# Shaping a helical minibinder against a bacterial CHAD domain-containing protein

The target, a bacterial CHAD domain-containing protein: MNNSKLPFVSFEPINKSFRAYLSMEEFILSDKDPELTIRKAVKIYENSIMEMRTFIKEIQSFRNNRKLLPALKIWQLGNAIFELQHNLNKLSLQLDGLYDHLVRDLGVKRKWLEKVIIFRRYLPDENAIPQSLNWGRCEKGTRRIAEKLRKGLPIE

The starting design, a minibinder of 93 residues: QSLRVHWLRANIEIAKEYVEEFRKNLNDEEFLKGLIERIKGLIKKAEEWLKDDPEILKKIKKKLKEVAKELLEIIKDYPNEDLKKKVREIINS

Predicted starting complex, target first:
């Protein structure tokens, strides 16, 4: 795969990006090998961005071919974002400025990215999404639709 | 040490990993271009973050130039002279 597109500046400003469960001072003092931990975090982020770019290409393909975009494709992108946060949390790290990082590294509009995240946040179970459901039905009232799908209710 | 210095050191190790990965696939010119830009970007970030700590900045830049020197050795017989020139510019900066 073409690694020339890896996000180089994905963690700027770094002090804003590491809002751990502990203070920054406690993090440095309590972590036996903070450079190894940061190295793991950078690799997690870069691998996640590469995966998200794959989903972005698929989503763009529907637009370029004038096909209706399945809601499941948007959910998969949102899930990759949640997995990124989960994997960083395993290292006791939290990415500060998530939207700024993702807008820069994925090249997407902030308002659109907000809906992607909202859809996944309120709908954690992929199996609740009908394969026939198009994203266009979900763009207005995204949270309401996600909550109805989670509860097994009609989305009318 | 500040979190910024730890971050720069971690990224130096990642750059070293990518140099070794490139050594295993010398025909990937786009990977090489990305790696050159990564090293340049790390030096630029170091200068931005460590402008008030010249001793630490000097040590970080020395390590990044050492990575660039290793990369130049790997590509010494590479036909693309523009890429070799870019790596030499990093070393001599």
């Amino acid at each position: 795969m073409n690694n020339s597109k890896l996000p180089f500046v994905s963690f700027e400003p770094i002090n804003k990006s590491f809002r751990a469960y502990l203070s920054m001072e406690e993090f440095i003092l309590s972590d036996k090998d903070p450079e190894l931990t940061i190295r793991k975090a950078v690799k997690i982020y870069e691998n996640s961005i590469m995966e998200m770019r794959t989903f972005i290409k698929e989503i763009q393909s529907f637009r370029n071919n004038r096909k209706l975009l399945p809601a499941l494709k948007i959910w998969q992108l949102g899930n990759a974002i949640f997995e990124l946060q989960h994997n960083l949390n395993k290292l006791s790290l939290q990415l500060d400025g998530l939207y700024d990082h993702l807008v820069r590294d994925l090249g997407v509009k902030r308002k659109w990215l907000e809906k992607v995240i909202i859809f996944r946040r309120y709908l954690p179970d992929e199996n609740a999404i009908p394969q026939s459901l198009n994203w266009g039905r979900c763009e207005k009232g995204t949270r309401r639709i996600a909550e109805k799908l989670r509860k097994g209710l009609p989305i009318e | 040490q500040s979190l910024r210095v730890h971050w720069l050191r971690a990224n130096i190790e990642i750059a070293k990993e990518y140099v070794e990965e490139f050594r295993k696939n010398l025909n990937d010119e786009e990977f090489l271009k990305g790696l050159i830009e990564r090293i340049k970007g790390l030096i630029k970030k170091a200068e931005e973050w460590l402008k008030d700590d010249p001793e630490i900045l000097k040590k970080i830049k020395k390590k990044l130039k050492e990575v660039a020197k290793e990369l130049l050795e790997i590509i010494k017989d590479y036909p693309n002279e523009d890429l070799k020139k870019k790596v030499r510019e990093i070393i001599n900066s």

The site centres on a target helix that presents hydrophobic I38 and V42 among charged E35, R39, K43 and E46. The binder's first helix lies along it, setting W7, A10 and I14 against the hydrophobic patch, while R9 and E17 form salt bridges with the surrounding charges. The binder's second helix reaches target E46 and F8, the latter in a loop near the target's N-terminus.

Structures and outcomes alike come from a prediction model, so every effect on binding is a presumably sensible estimate rather than a measurement. Each round alters the best design so far, called the template, and is judged against it.

## 1. L3→W

With L3→W, the design ranks lower than the template. In the binder's first helix, L3 rests against target I14 and M24, a natural setting for an aliphatic side chain. Tryptophan is also hydrophobic, but the model finds no reliable placement for this variant. The larger ring may be hard to accommodate while the rest of the binder stays as it is. The starting design remains the template.

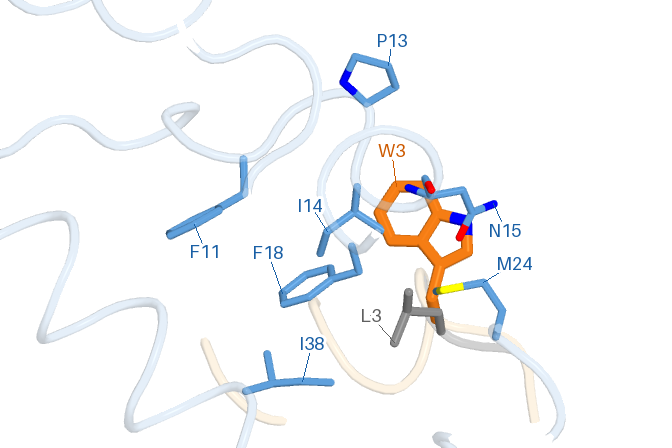
L3→W laid onto the template's pose near target I14, F18, M24 and I38, with the old side chain in gray, the new one in orange and target residues in blue. The close-ups each come from a single predicted structure, whose polar contacts are dashed; the text follows the consensus of the predictions, so the two can differ.

## 2. Y18→K

Y18→K makes the design less likely to bind, by the model. The tyrosine, farther along the first helix, touches target L6 and forms a hydrogen bond with target E46. Lysine could in principle pair with that glutamate, yet the variant's docking is uncertain. A flexible, charged chain is perhaps a poor substitute for a ring that offers a packing surface as well as a polar tip. Y18 stays.

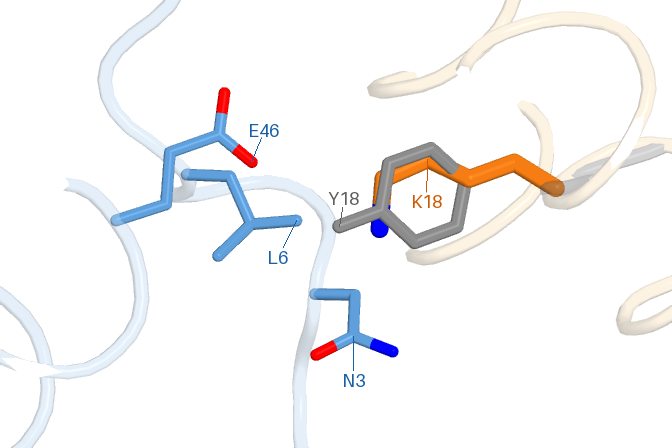
Y18→K superimposed on the template's pose, with target N3, L6 and E46.

## 3. L3→W + H6→V + I14→L + E37→H

Together, L3→W + H6→V + I14→L + E37→H are expected to enhance affinity greatly. The binder shifts on the target. In its first helix, W3 exchanges leucine's contacts with target I14 and M24 for a seat against M24, E25 and I28, with a backbone hydrogen bond to E25. V6 gives up histidine's hydrogen bond to target E35 but nestles among I28, P34 and E35. L14 keeps isoleucine's partners, target R39 and V42, and adds K43. In the second helix, H37 meets target K5, where E37 had no lasting partner.

Elsewhere, binder W7 gains contact with target F8 and a hydrogen bond to the V9 backbone, and binder F31 reaches target M1. The salt bridge from binder E17 to target R39 is lost, as is the hydrogen bond from binder Y18 to target E46.

Broader nonpolar packing plausibly outweighs those losses, although no single change can take the credit. The tryptophan that ranks lower alone in round 1 now belongs to a much better design, which suggests that its fit depends on its neighbours and the pose. All four changes enter the template.

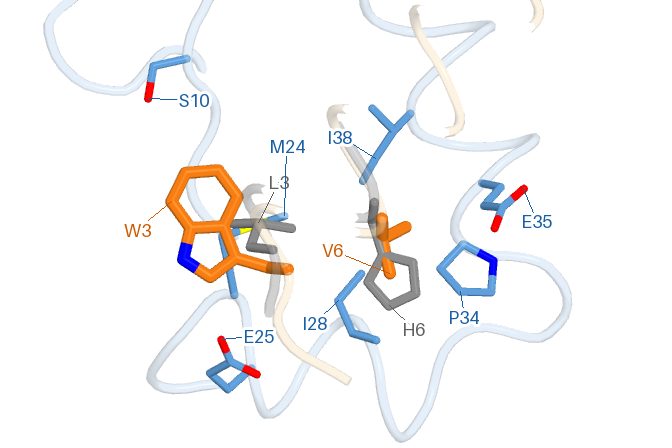
L3→W and H6→V beside target M24, E25, I28, P34 and E35.

## 4. R38→K

The design ranks higher with R38→K. Arginine at this second-helix position forms a hydrogen bond with target N3 and a salt bridge with E46. Lysine preserves the salt bridge and trades the hydrogen bond for packing against target L6. Binder Y18 also recovers its hydrogen bond to target E46, while binder F31 leaves target M1. The slimmer cation may let both binder residues share the glutamate. K38 is carried forward.

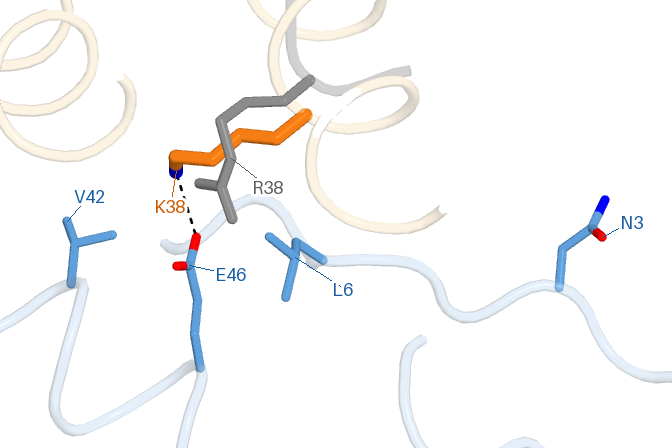
R38→K with target N3, L6, V42 and E46.

## 5. A10→M + Y18→H

By the model, A10→M + Y18→H leaves the design far less likely to bind. Binder A10 sits closely against target E35, I38 and R39, and binder Y18 bonds to target E46. No dependable arrangement emerges for the variant. Methionine may overfill a space suited to a methyl group, and histidine may fall short of the glutamate, but their effects cannot be separated. Neither change is kept.

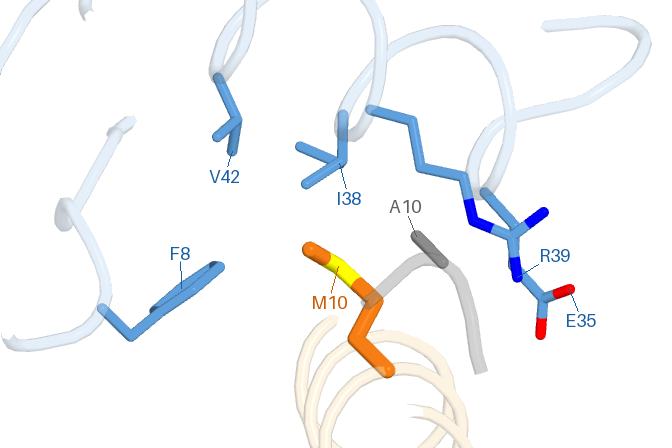
A10→M among target F8, E35, I38, R39 and V42.

## 6. N11→L + K45→I

A large reduction in affinity is expected from N11→L + K45→I. In the template, N11 of the first helix contacts target V42, and K45 of the second lies against target F8. Both partners are hydrophobic, so nonpolar replacements look chemically reasonable, yet the model cannot settle on a complex. The contacts do not explain this result, and the template is unchanged.

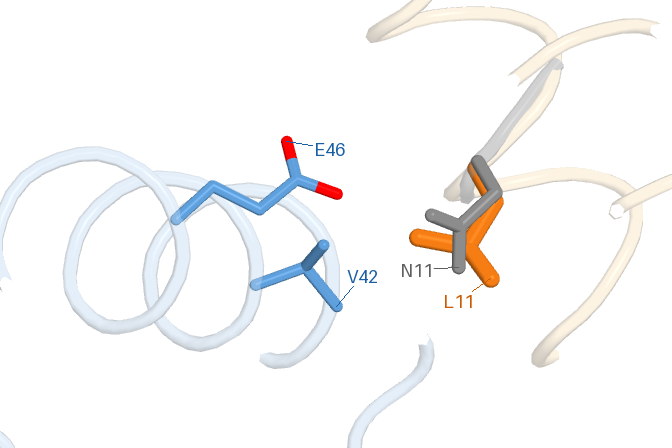
N11→L laid onto the template's pose beside target V42 and E46.

## 7. R9→V

R9→V ranks far lower. The first-helix arginine lies against target E35, placing a positive group near an acidic one, although this template shows no salt bridge between them. With valine, the binder's position becomes uncertain. Loss of charge and reach is a possible cause, and valine's modest helix propensity may add to it. R9 is retained.

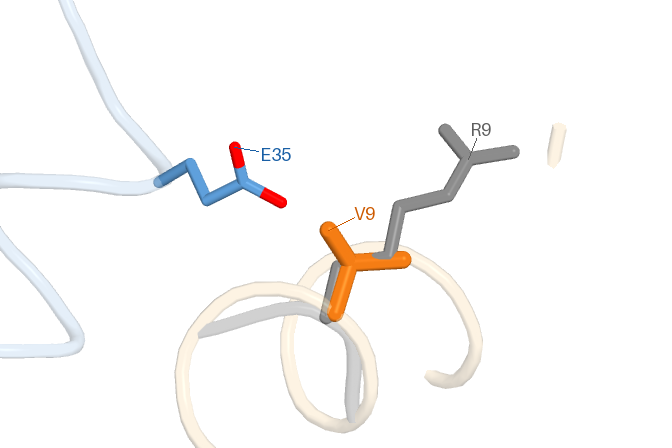
R9→V overlaid on the template's pose, next to target E35.

## 8. L14→E + E30→Y + L35→W + H37→W

The model rates L14→E + E30→Y + L35→W + H37→W as much less likely to bind. Binder L14 covers target R39, V42 and K43. The other positions, all in the second helix, are marginal to the interface: E30 grazes target N2, H37 brushes target S4, K5 and L6, and L35 has no persistent target contact.

The variant has no trustworthy pose. A carboxylate beside target V42 could be costly despite the nearby positive charges, and the new rings could crowd the target's loop or the binder's own fold. The blame cannot be apportioned, and the whole set is dropped.

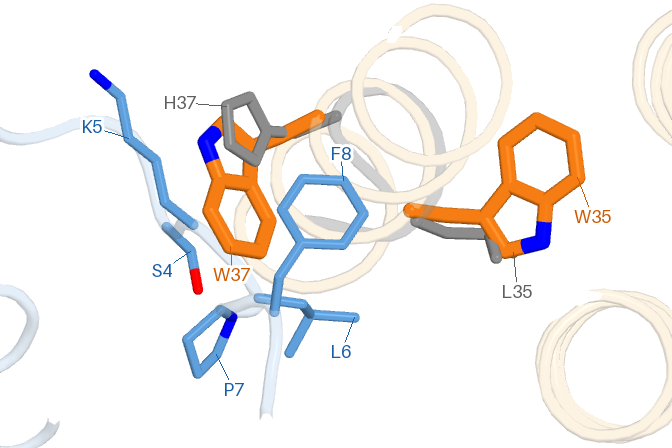
H37→W and L35→W placed on the template's pose, alongside target S4, K5, L6, P7 and F8.

## 9. E13→W + H37→W

E13→W + H37→W is expected to reduce affinity sharply. E13, in the binder's first helix, leans on the oppositely charged target R39, while binder H37 only skims the target's loop from S4 to L6. The model no longer places the binder with confidence. Removing the acid may spoil charge complementarity, but H37→W also appears in round 8 and could contribute to both declines. The template keeps E13 and H37.

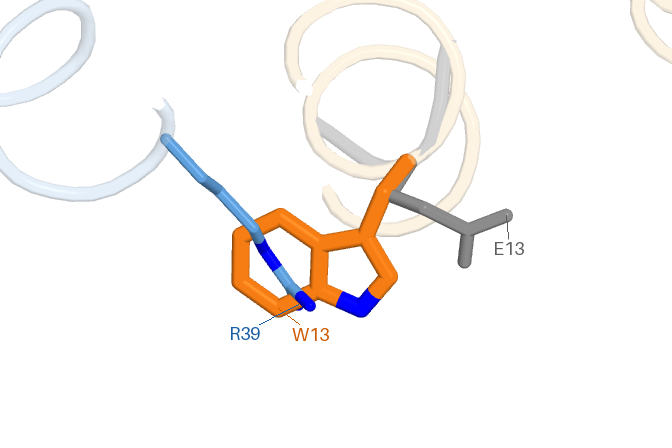
E13→W superimposed on the template's pose, with target R39.

## 10. K38→F

With K38→F, the design ranks far below the template. The binder's lysine does two jobs, packing against target L6 and pairing its charge with target E46. Phenylalanine could at most do the first, and no convincing complex is predicted. Since arginine and lysine both form the salt bridge, the likely preference here is for a cation. K38 remains.

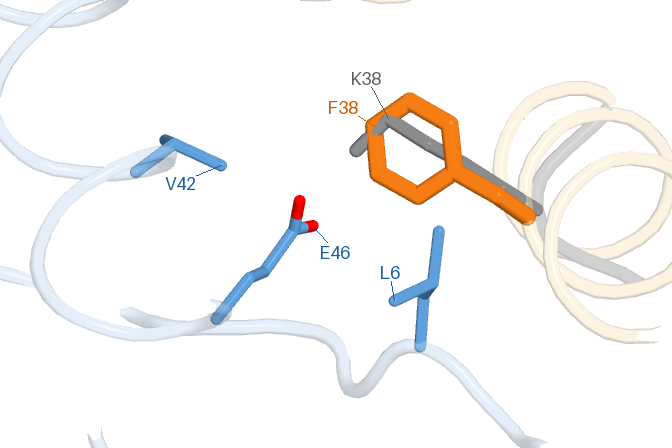
K38→F laid onto the template's pose near target L6, V42 and E46.

## 11. G34→F + I39→L

G34→F + I39→L gives a design that is more likely to bind, by the model. Both positions lie in the binder's second helix. G34 scarcely reaches target L6, whereas F34 lays its ring against target E46 and M50. Binder residue 39 makes no sustained contact with the target as either isoleucine or leucine.

The ring appears to fill unused space, and methionine is a good partner for an aromatic group. Replacing glycine may also steady the helix. Still, L39 could contribute through the binder's own packing, and neither change is tested alone. Both join the template.

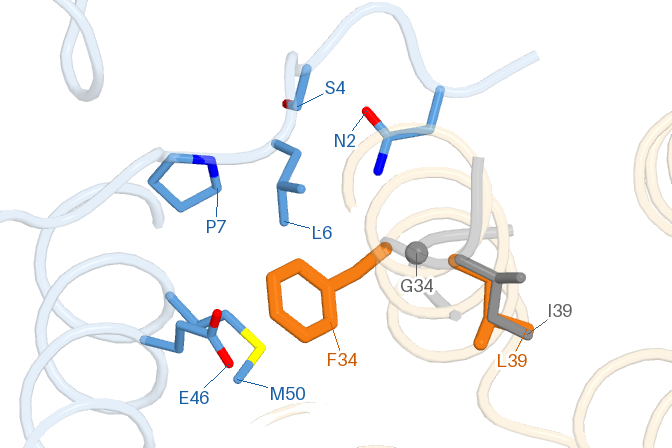
G34→F and I39→L with target S4, L6, P7, E46 and M50.

## 12. R9→M

Affinity is expected to fall steeply with R9→M. Binder R9 still rests on target E35, and the methionine variant cannot be positioned reliably. Methionine is long and favours helices, so valine's shortness and branching in round 7 cannot account for both results. Their common feature is the loss of arginine's positive head, which probably matters near E35 even without a steady salt bridge. The change is discarded.

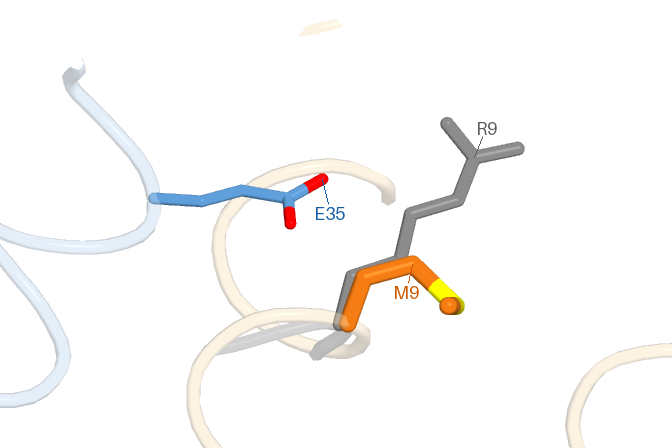
R9→M overlaid on the template's pose, beside target E35.

## 13. L14→F

L14→F ranks much lower than the template. The binder's leucine now fits against target V42 and K43, and the predicted docking becomes doubtful with phenylalanine. Isoleucine and leucine both pack here, whereas variants bearing phenylalanine or, among other changes, glutamate fare poorly. The position seems to need an aliphatic side chain of moderate size. L14 stays in place.

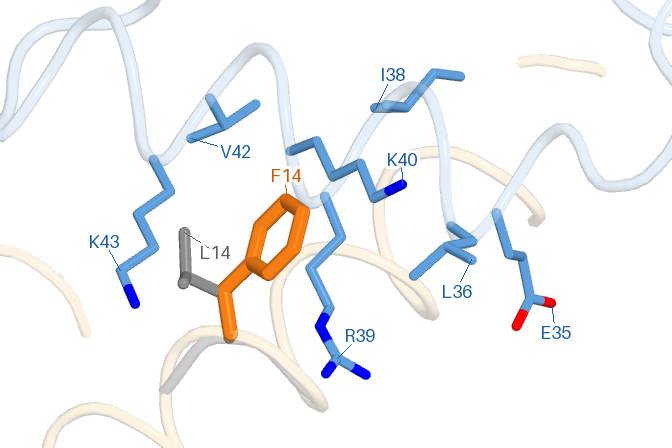
L14→F on the template's pose, facing target I38, R39, V42 and K43.

## 14. E17→A + E30→D

After E17→A + E30→D, the model finds the design far less likely to bind. In this template, binder E17 forms salt bridges with target R39 and K43 and also lies along K43, while binder E30 has no regular target partner. The variant yields no clear binding mode. Alanine cannot bridge the basic residues, making it the likelier cause, though aspartate could also weaken the second helix. Neither change is adopted.

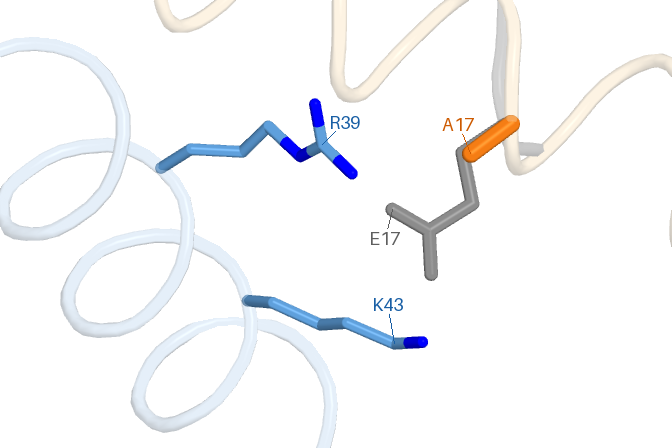
E17→A laid onto the template's pose, with target R39 and K43.

## 15. F31→Y

F31→Y leaves the ranking about the same. Either ring at this second-helix position packs against target M50, so the added hydroxyl seems to be tolerated without offering anything. A salt bridge between binder E21 and target K43 disappears with little apparent net effect. The template keeps F31.

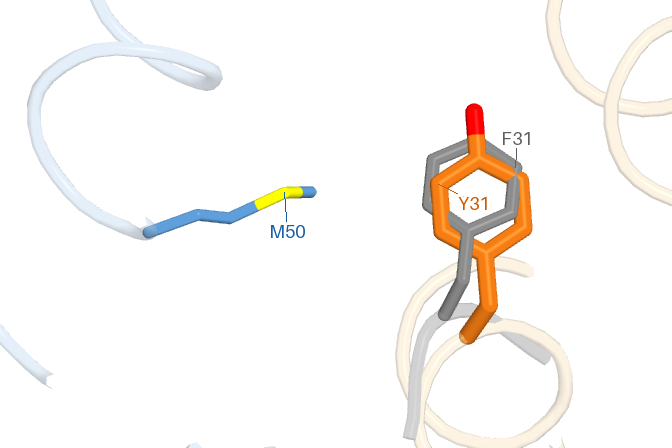
F31→Y next to target M50.

## The resulting design and what the target favours

The best design is the template from round 11: QSWRVVWLRANIELAKEYVEEFRKNLNDEEFLKFLIHKLKGLIKKAEEWLKDDPEILKKIKKKLKEVAKELLEIIKDYPNEDLKKKVREIINS

It carries L3→W + H6→V + I14→L + G34→F + E37→H + R38→K + I39→L, ranks far higher than the start and has a confidently predicted interface.

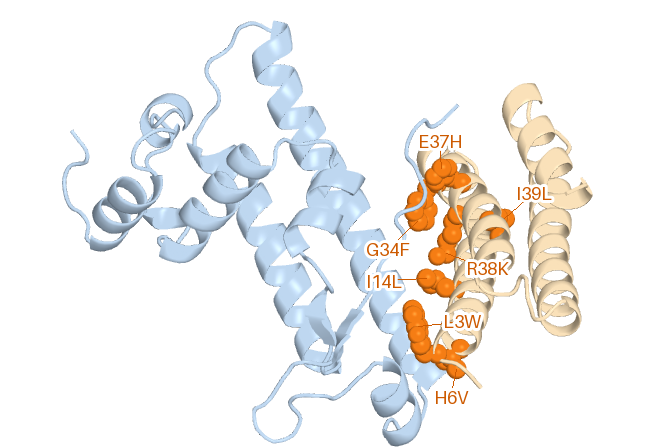
The whole final complex, with the target in pale blue, the binder in pale orange and side chains that differ from the start as orange spheres.

The predictions favour a first helix with closely fitted nonpolar side chains. Binder W3 and V6, introduced together, cover the patch around target I28, and binder W7 spans target F8 and I38. Small A10, polar N11 and aliphatic L14 follow the target helix across I38 and V42. Complementary groups border this strip: binder R9 by target E35, acidic E13 and E17 by target R39 and K43, and the Y18 hydroxyl at target E46.

On the second helix, the model prefers lysine at 38 to engage target L6 and E46, with aromatic rings at 31 and 34 against target M50. Binder H37 follows the target's loop, forming hydrogen bonds to the backbone of K5 and L6, while binder K45 and W49 meet target F8.

The predictions argue most directly against replacing the cations at binder positions 9 and 38 with hydrophobic residues, and against an aromatic ring at 14. Less certainly, because the changes come in groups, they discourage enlarging A10 or H37, removing the acids at 13 and 17, and making 11 and 45 nonpolar. Added hydrophobic bulk appears to help only where there is room for it and the charge pairing survives.